The target was a Cohaesibacter protein annotated as phage tail assembly chaperone protein, E, or 41 or 14; the sequence used may be one domain of it.

Target sequence: MQINELTGEVSVTLGGKDFTLQATLPRVAALMAELQISGLKQLHFMAAVHDPRLTYAGIKCLAGPDSKGAADGLLFGATSEEADAAIVAALAAGMPEAKSQPGKPGGEATASPSDA

The starting binder was a 75-residue minibinder with three helices: SLSKQEKEDLETLKELEKVKERMMKNPNNTEITDEELSIILKALLVPARNISPELVKKVEKLMKYYEYYPEYYNQ

Predicted structure:
Amino acid sequence: MQINELTGEVSVTLGGKDFTLQATLPRVAALMAELQISGLKQLHFMAAVHDPRLTYAGIKCLAGPDSKGAADGLLFGATSEEADAAIVAALAAGMPEAKSQPGKPGGEATASPSDA
Amino acid sequence: SLSKQEKEDLETLKELEKVKERMMKNPNNTEITDEELSIILKALLVPARNISPELVKKVEKLMKYYEYYPEYYNQ
């Protein structure tokens, strides 16, 4: 599994098939609509319990058009843990860091944290 | 033998089963409490440790984000 921090793309191979997942706004909206849920907490719950409805809809909805159709060929029991992890990673990469976090940005923290 | 982390992970998965049972008993109630969300996110760390360090970092970032802004999710 490879996570592109710049684009939020997650590349994963599931059942010998390559998927590139990205949590764009329309894809996340389609995912929530398909599962009939209104919150990210429910998505994380379904991923934690390895609910196959989330696994399938997540791969299908978050995959780009070139790999979306391959989701129908995934075998149920062989991929759910890695598939759900990829879905979670894509959702997390699509979320910016918290805007009001009291902590500092990691890595290149050259900006002053002081409120001048 | 089971490490301290493996024992904690087994307890987390046991707690996750309780959340699952509550959700199954009340399928029209999708509200997830802060305590339940903490259990859910810890449960996501279990497979993440076996997949990649980057995934562990992403789940930990989500845990921090929900700690600061729990009221903006699923309300």
């Amino acid at each position: 599994m490879q996570i592109n921090e710049l684009t939020g793309e997650v590349s994963v191979t599931l059942g010998g098939k390559d998927f590139t997942l990205q949590a764009t706004l329309p894809r996340v909206a389609a995912l929530m609509a398909e599962l009939q849920i209104s919150g990210l907490k429910q998505l994380h719950f379904m991923a934690a319990v390895h609910d196959p409805r989330l696994t399938y809809a997540g791969i299908k909805c978050l995959a780009g058009p070139d790999s979306k159709g391959a989701a129908d060929g995934l075998l149920f029991g062989a991929t759910s843990e890695e598939a759900d992890a990829a879905i979670v990673a894509a959702l997390a990469a699509g979320m910016p860091e918290a805007k009001s976090q009291p902590g500092k940005p990691g890595g290149e923290a050259t900006a002053s944290p002081s409120d001048a | 033998s089971l490490s301290k982390q493996e024992k904690e992970d087994l307890e987390t998965l046991k707690e996750l089963e309780k959340v699952k049972e509550r959700m199954m008993k009340n399928p029209n109630n999708t509200e997830i409490t802060d305590e339940e969300l903490s259990i859910i996110l810890k449960a996501l760390l279990v497979p993440a440790r076996n997949i990649s360090p980057e995934l562990v970092k992403k789940v930990e970032k989500l845990m921090k984000y929900y700690e600061y802004y729990p009221e903006y999710y699923n309300q």

The site took in a helical stretch of the target from L40 to V49, another from E81 to A93, the loop beginning at M95, and I3 and E5 near the N-terminus. The binder's first helix lay against target F45, A48 and V49. Its second ran past target K41 and H44, and its third followed target A85, A89 and A92 toward the loop. All structures and binding effects described here were computed, not measured.

In the first step, L37F was predicted to make binding stronger than in the starting design. The leucine, in the binder's second helix, had touched only target K41, while the phenylalanine reached both K41 and H44. Binder L41, L62 and Y66 lost contacts with that histidine, so the broad ring may have covered it better than they had. The swap was carried forward into the running best.

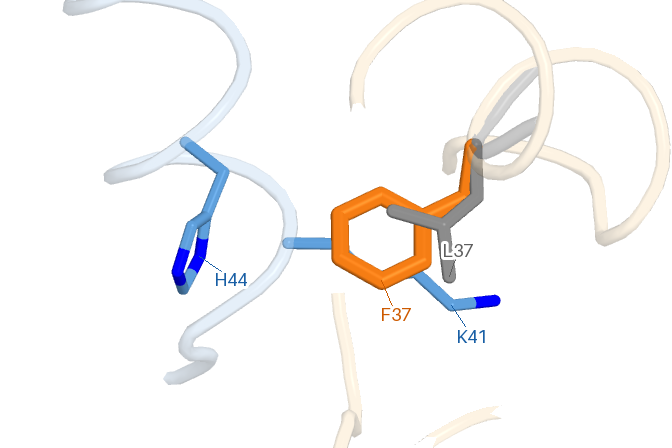
L37F beside target K41 and H44, with the old side chain in gray, the new one in orange and target residues in blue. Each close-up shows one of several predicted models, with close polar atoms joined by dashes; the discussion ignores those that don't recur across predictions.

The binder carrying L62M outperformed the running best in predicted binding. From the third helix, the leucine had rested on target A92 alone; methionine added H44, V88 and M95. Its unbranched, flexible chain probably fitted further into this largely nonpolar space between the target's helices. L62M was kept alongside L37F.

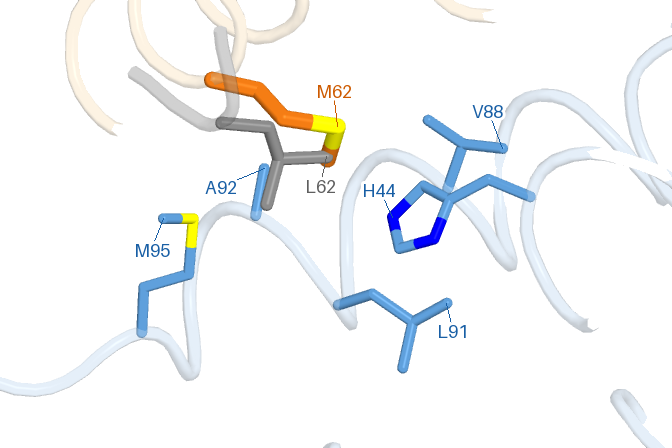
L62M with target H44, V88, L91, A92 and M95.

With K20R in place, predicted binding stayed about level. Lysine and arginine both lay against target F45 and V49 from the binder's first helix. These nonpolar partners presumably met the hydrocarbon stem that both side chains have, and had little use for a different charged tip. The swap was not kept.

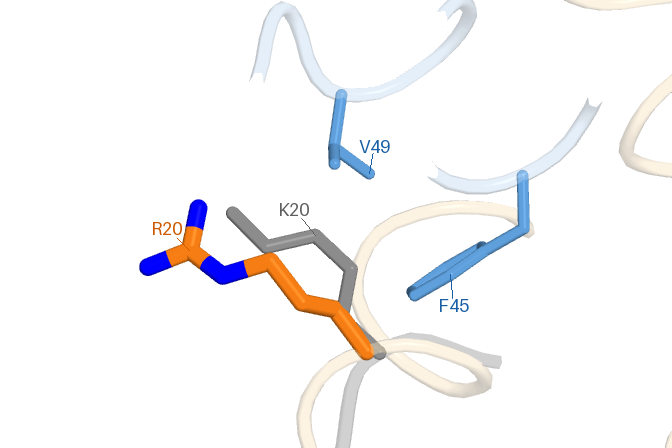
K20R with target F45 and V49.

For Y72I, the computed result was weaker binding than the running best. The tyrosine, in the binder's C-terminal tail, had packed against target L40 and M95. Isoleucine only grazed L40, and binder M62 also lost its contact with target V88. A shorter, branched side chain apparently could not span the same gap, however hydrophobic it was. Y72 stayed.

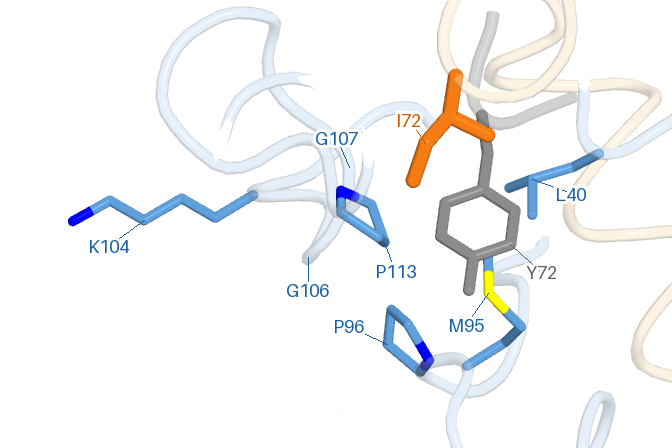
Y72I with target L40, M95, P96 and nearby residues.

Y69G was predicted to make binding far weaker. This tyrosine, just past the binder's third helix, had rested on target A98, and glycine made no lasting contact. The binder shifted on the target, losing the backbone hydrogen bond from its I32 to target K41, along with the packing of its M62 on target V88 and its Y72 on target L40. Such widespread losses suggested that the tyrosine helped hold the tail and the overall pose in place. The swap was dropped.

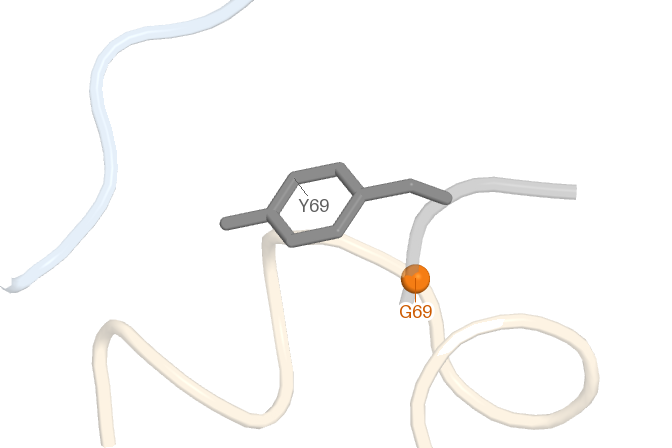
Y69G, with the old binder laid onto the new pose and no target residue close enough to be drawn.

The binder carrying F37L+Y73W fell short of the running best in modelled binding. Returning to leucine at binder position 37 gave up target H44 and left only K41. In the tail, tryptophan kept the tyrosine's contacts with target K41 and H44 but traded M95 for L40. The decline agreed with the earlier preference for F37, though the tryptophan's own effect could not be separated out. Neither swap was kept.

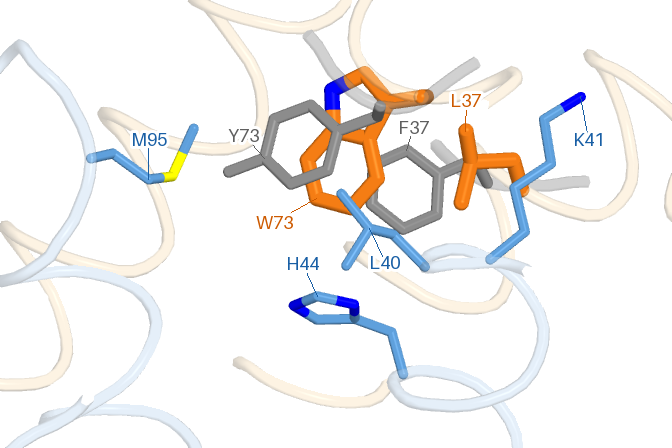
F37L+Y73W with target L40, K41, H44 and M95.

With L16E in place, predicted binding fell steeply. The leucine, in the binder's first helix, had sat on a hydrophobic patch formed by target F45, A48 and V49. The glutamate variant could not be placed on the target with confidence, so its contacts were unknown. A likely cause was the cost of pulling a carboxylate out of water and pressing it against a surface with nothing to pair with it. L16 stayed.

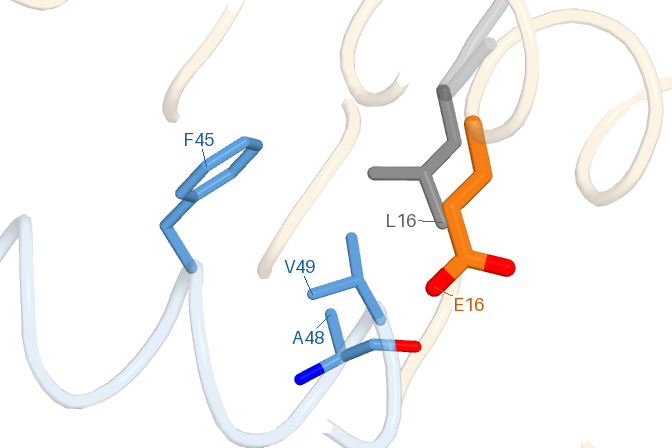
L16E with target F45, A48 and V49.

For M62L+Y69G, the computed result was weaker binding than the running best. Leucine held none of the methionine's contacts with target H44, V88, A92 and M95, and glycine lost target A98. Binder Y65 and Y72 also came away from target M95. Each swap removed a residue that earlier steps had favored, yet the pair did less harm than Y69G alone, which the contacts did not explain. Both were discarded.

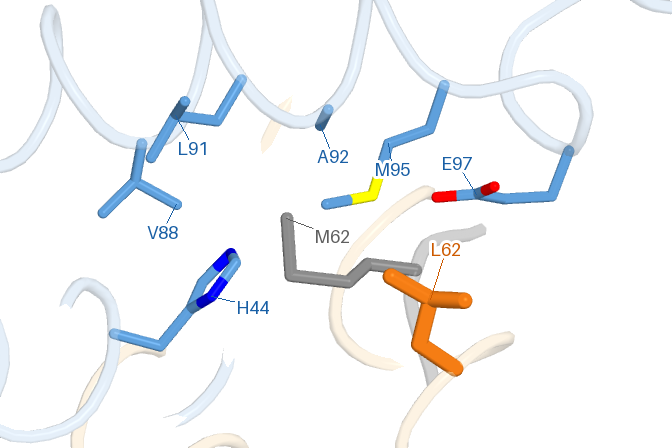
M62L with target H44, V88, A92, M95 and nearby residues.

L44F was predicted to leave binding much the same. The leucine, in the binder's second helix, had packed against target H44, A47, A48 and V88, and phenylalanine kept these while reaching L91 too. Some contacts formed elsewhere, but binder L16, L55 and K58 lost touch with target F45, A85 and I3, respectively. The larger ring seemed to fit at the expense of packing in the other helices, and it was not adopted.

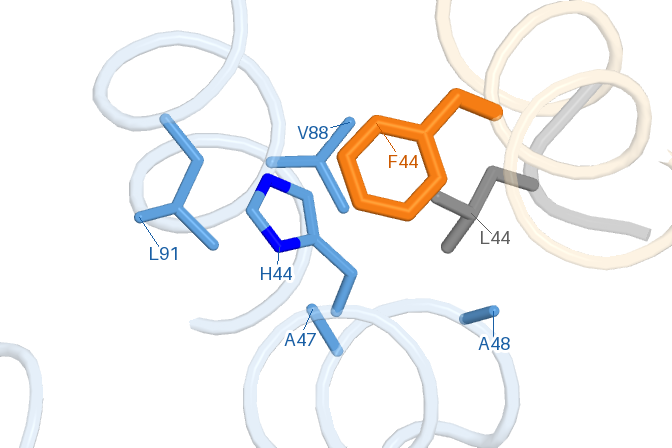
L44F with target H44, A47, A48, V88 and L91.

The binder carrying V19I+K58M surpassed the running best in predicted binding. In the first helix, isoleucine met target F45 just as valine had, with a little more bulk. In the third, methionine gave up the lysine's salt bridge to target E5 but packed against that residue, kept I3 and A92, and added A93. Binder Y68 also gained target A98. Better nonpolar coverage may have outweighed the lost charge pair, but neither swap was tested alone. Both joined L37F and L62M in the running best.

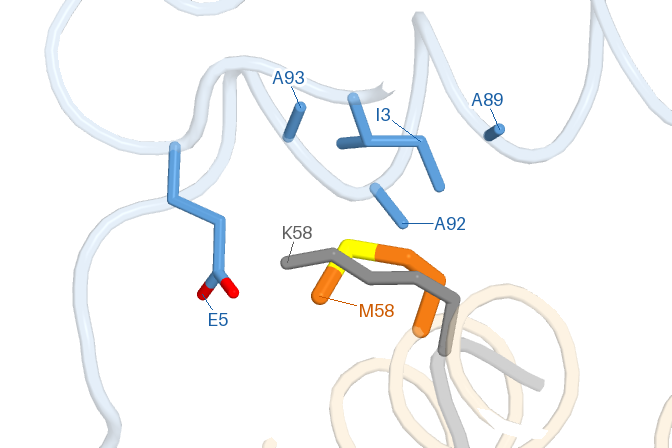
K58M with target I3, E5, A89, A92 and A93.

With Y69K in place, predicted binding fell. In this running best the tyrosine only brushed target A98, K99, K104 and G106, and lysine found no stable partner. Binder Y66 gained a hydrogen bond to target H44, but binder Y73 lost H44 and M95, and binder K61 lost its packing on M95. As with glycine, the effects spread beyond the swapped residue, again suggesting that the ring helped organize the tail. Y69 was retained.

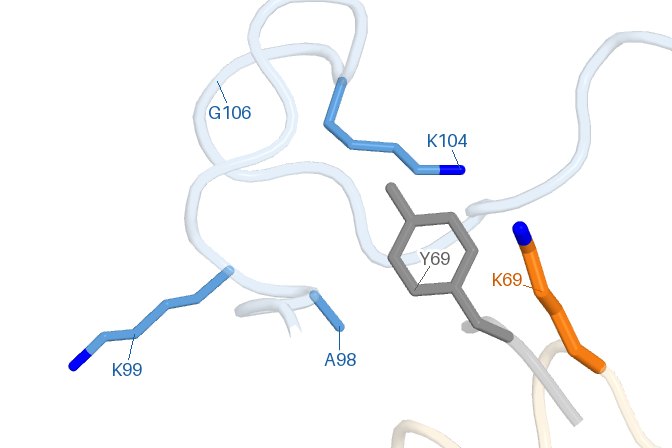
Y69K with target A98, K99, K104 and G106.

For F37M, the computed result was weaker binding than the running best. Methionine touched the same target residues, K41 and H44, although K41 lost its hydrogen bond to binder N74 and gained packing from binder Y66. With leucine and methionine both behind phenylalanine here, a flat, rigid ring seemed to matter more than simply reaching the histidine. F37 stayed.

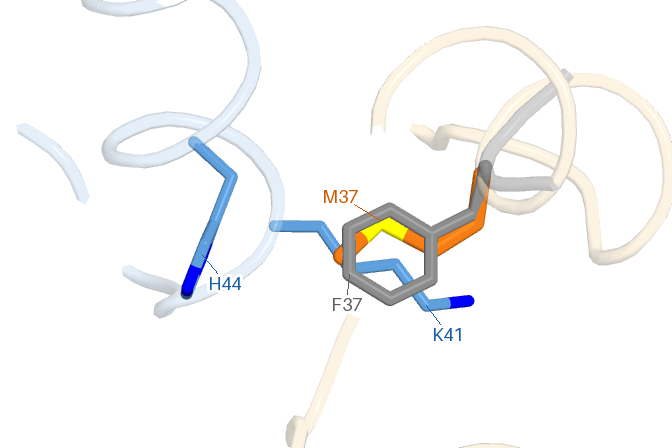
F37M with target K41 and H44.

T33S made no clear difference to predicted binding. In the loop between the binder's first two helices, threonine and serine alike only skimmed target K41. Binder I51 and M58 picked up target E81 and A89 without evident benefit. The missing methyl group probably had little part in the interface, and the running best was left as it was.

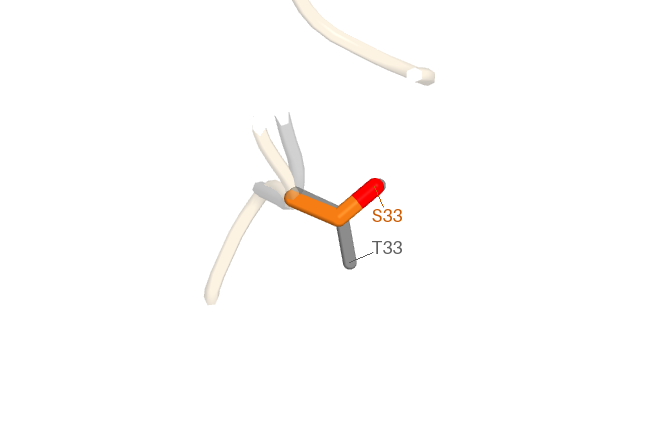
T33S, with no target residue close enough to be drawn.

The binder carrying K20R, now on the background that included V19I+K58M, roughly matched the running best in modelled binding. Arginine settled on target F45 and V49, which the lysine here only grazed, while binder Y68 lost target A98. Closer contact at this position brought no net gain, and the swap was again left out.

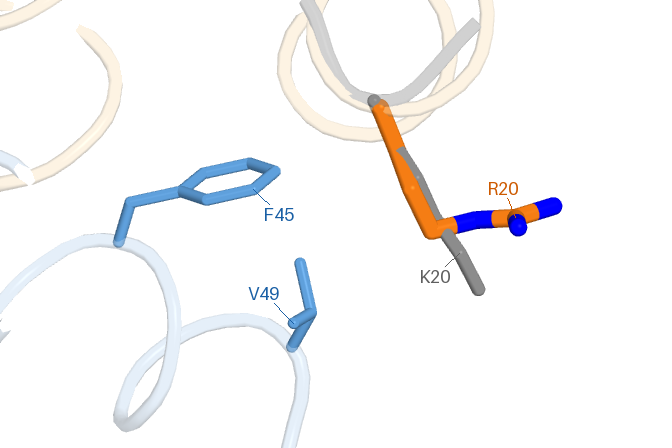
K20R with target F45 and V49.

With N28G+I51R in place, predicted binding fell sharply. Binder loop position 28 had no persistent target contact before or after. In the second helix, I51 had lightly touched target M1, E81, E82 and A85, whereas arginine packed only against E82, with no salt bridge. Binder P47, M62 and Y65 lost target E81, V88 and A98, respectively. The arginine may have disturbed the fit, or the glycine may have loosened its loop; the step could not distinguish these. Neither was kept.

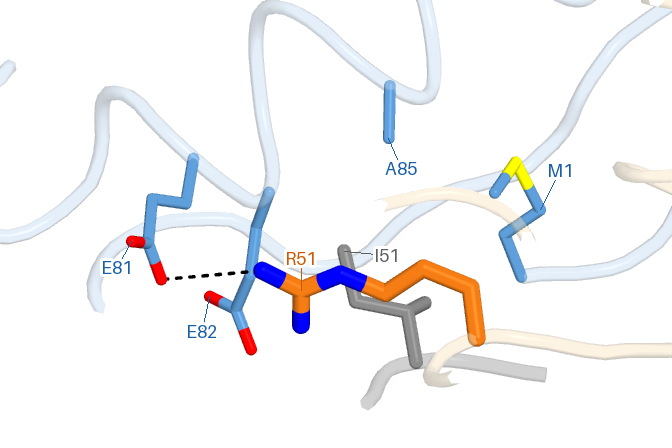
I51R with target M1, E81, E82 and A85.

For K20R+Y68E, the computed result was binding about equal to the running best. Arginine again lay on target F45 and V49. At the end of the third helix, glutamate gave up the tyrosine's contacts with target A98, K99 and P102. Binder K61 lost its hydrogen bond and packing with target M95, while binder Y72 gained target P96. Since K20R alone had changed little, Y68 appeared dispensable despite its contacts. The pair was not adopted.

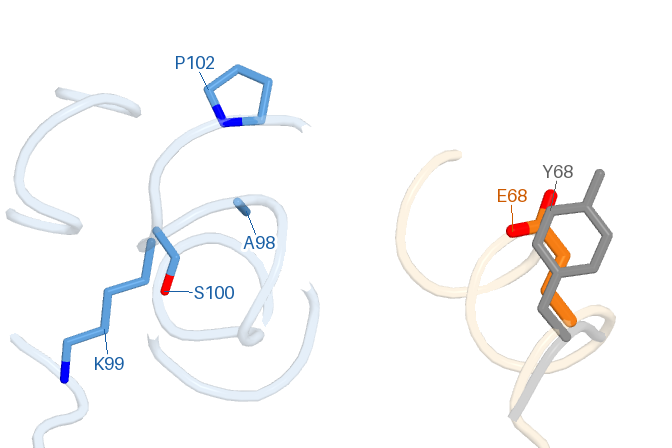
Y68E with target A98, K99, S100 and P102.

The best design overall carried V19I+L37F+K58M+L62M. It was predicted to bind far better than the start, and its interface was modelled with confidence.

Final sequence: SLSKQEKEDLETLKELEKIKERMMKNPNNTEITDEEFSIILKALLVPARNISPELVKMVEKMMKYYEYYPEYYNQ

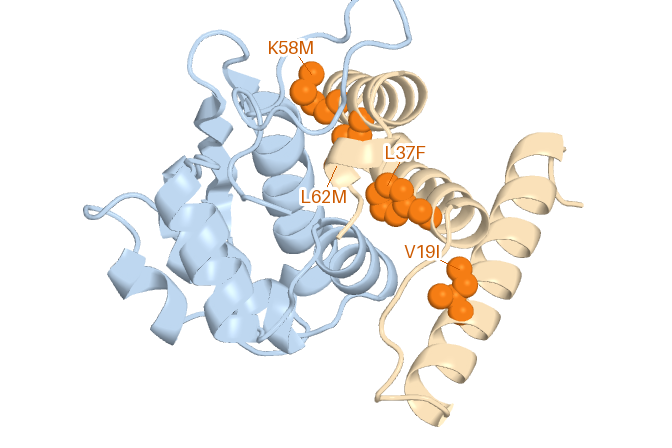
The final complex, with the target in pale blue, the binder in pale orange and side chains that differ from the start as orange spheres.

Overall, the predictions favored well-fitted nonpolar side chains on this target. The patch at target F45, A48 and V49 suited a hydrophobic residue at binder position 16, flanked by I19 and M23. Target K41 and H44 were best served by an aromatic ring at binder position 37, and the space among target H44, V88, A92 and M95 by methionine at binder position 62. Leucine sufficed at binder position 44. Methionine at 58, over target I3, A92 and A93, was favored together with I19, without the salt bridge to target E5. In the tail, the predictions favored tyrosine at 72, bridging target L40 and M95, and at 69, where its role seemed largely structural.

The changes to avoid, by these predictions, were a negative charge at binder position 16, leucine or methionine at 37, leucine at 62, glycine or lysine at 69, isoleucine at 72, and the pair N28G+I51R. Binder positions 20, 33 and 68 tolerated the swaps tried, and extra contacts alone did not reliably improve predicted binding.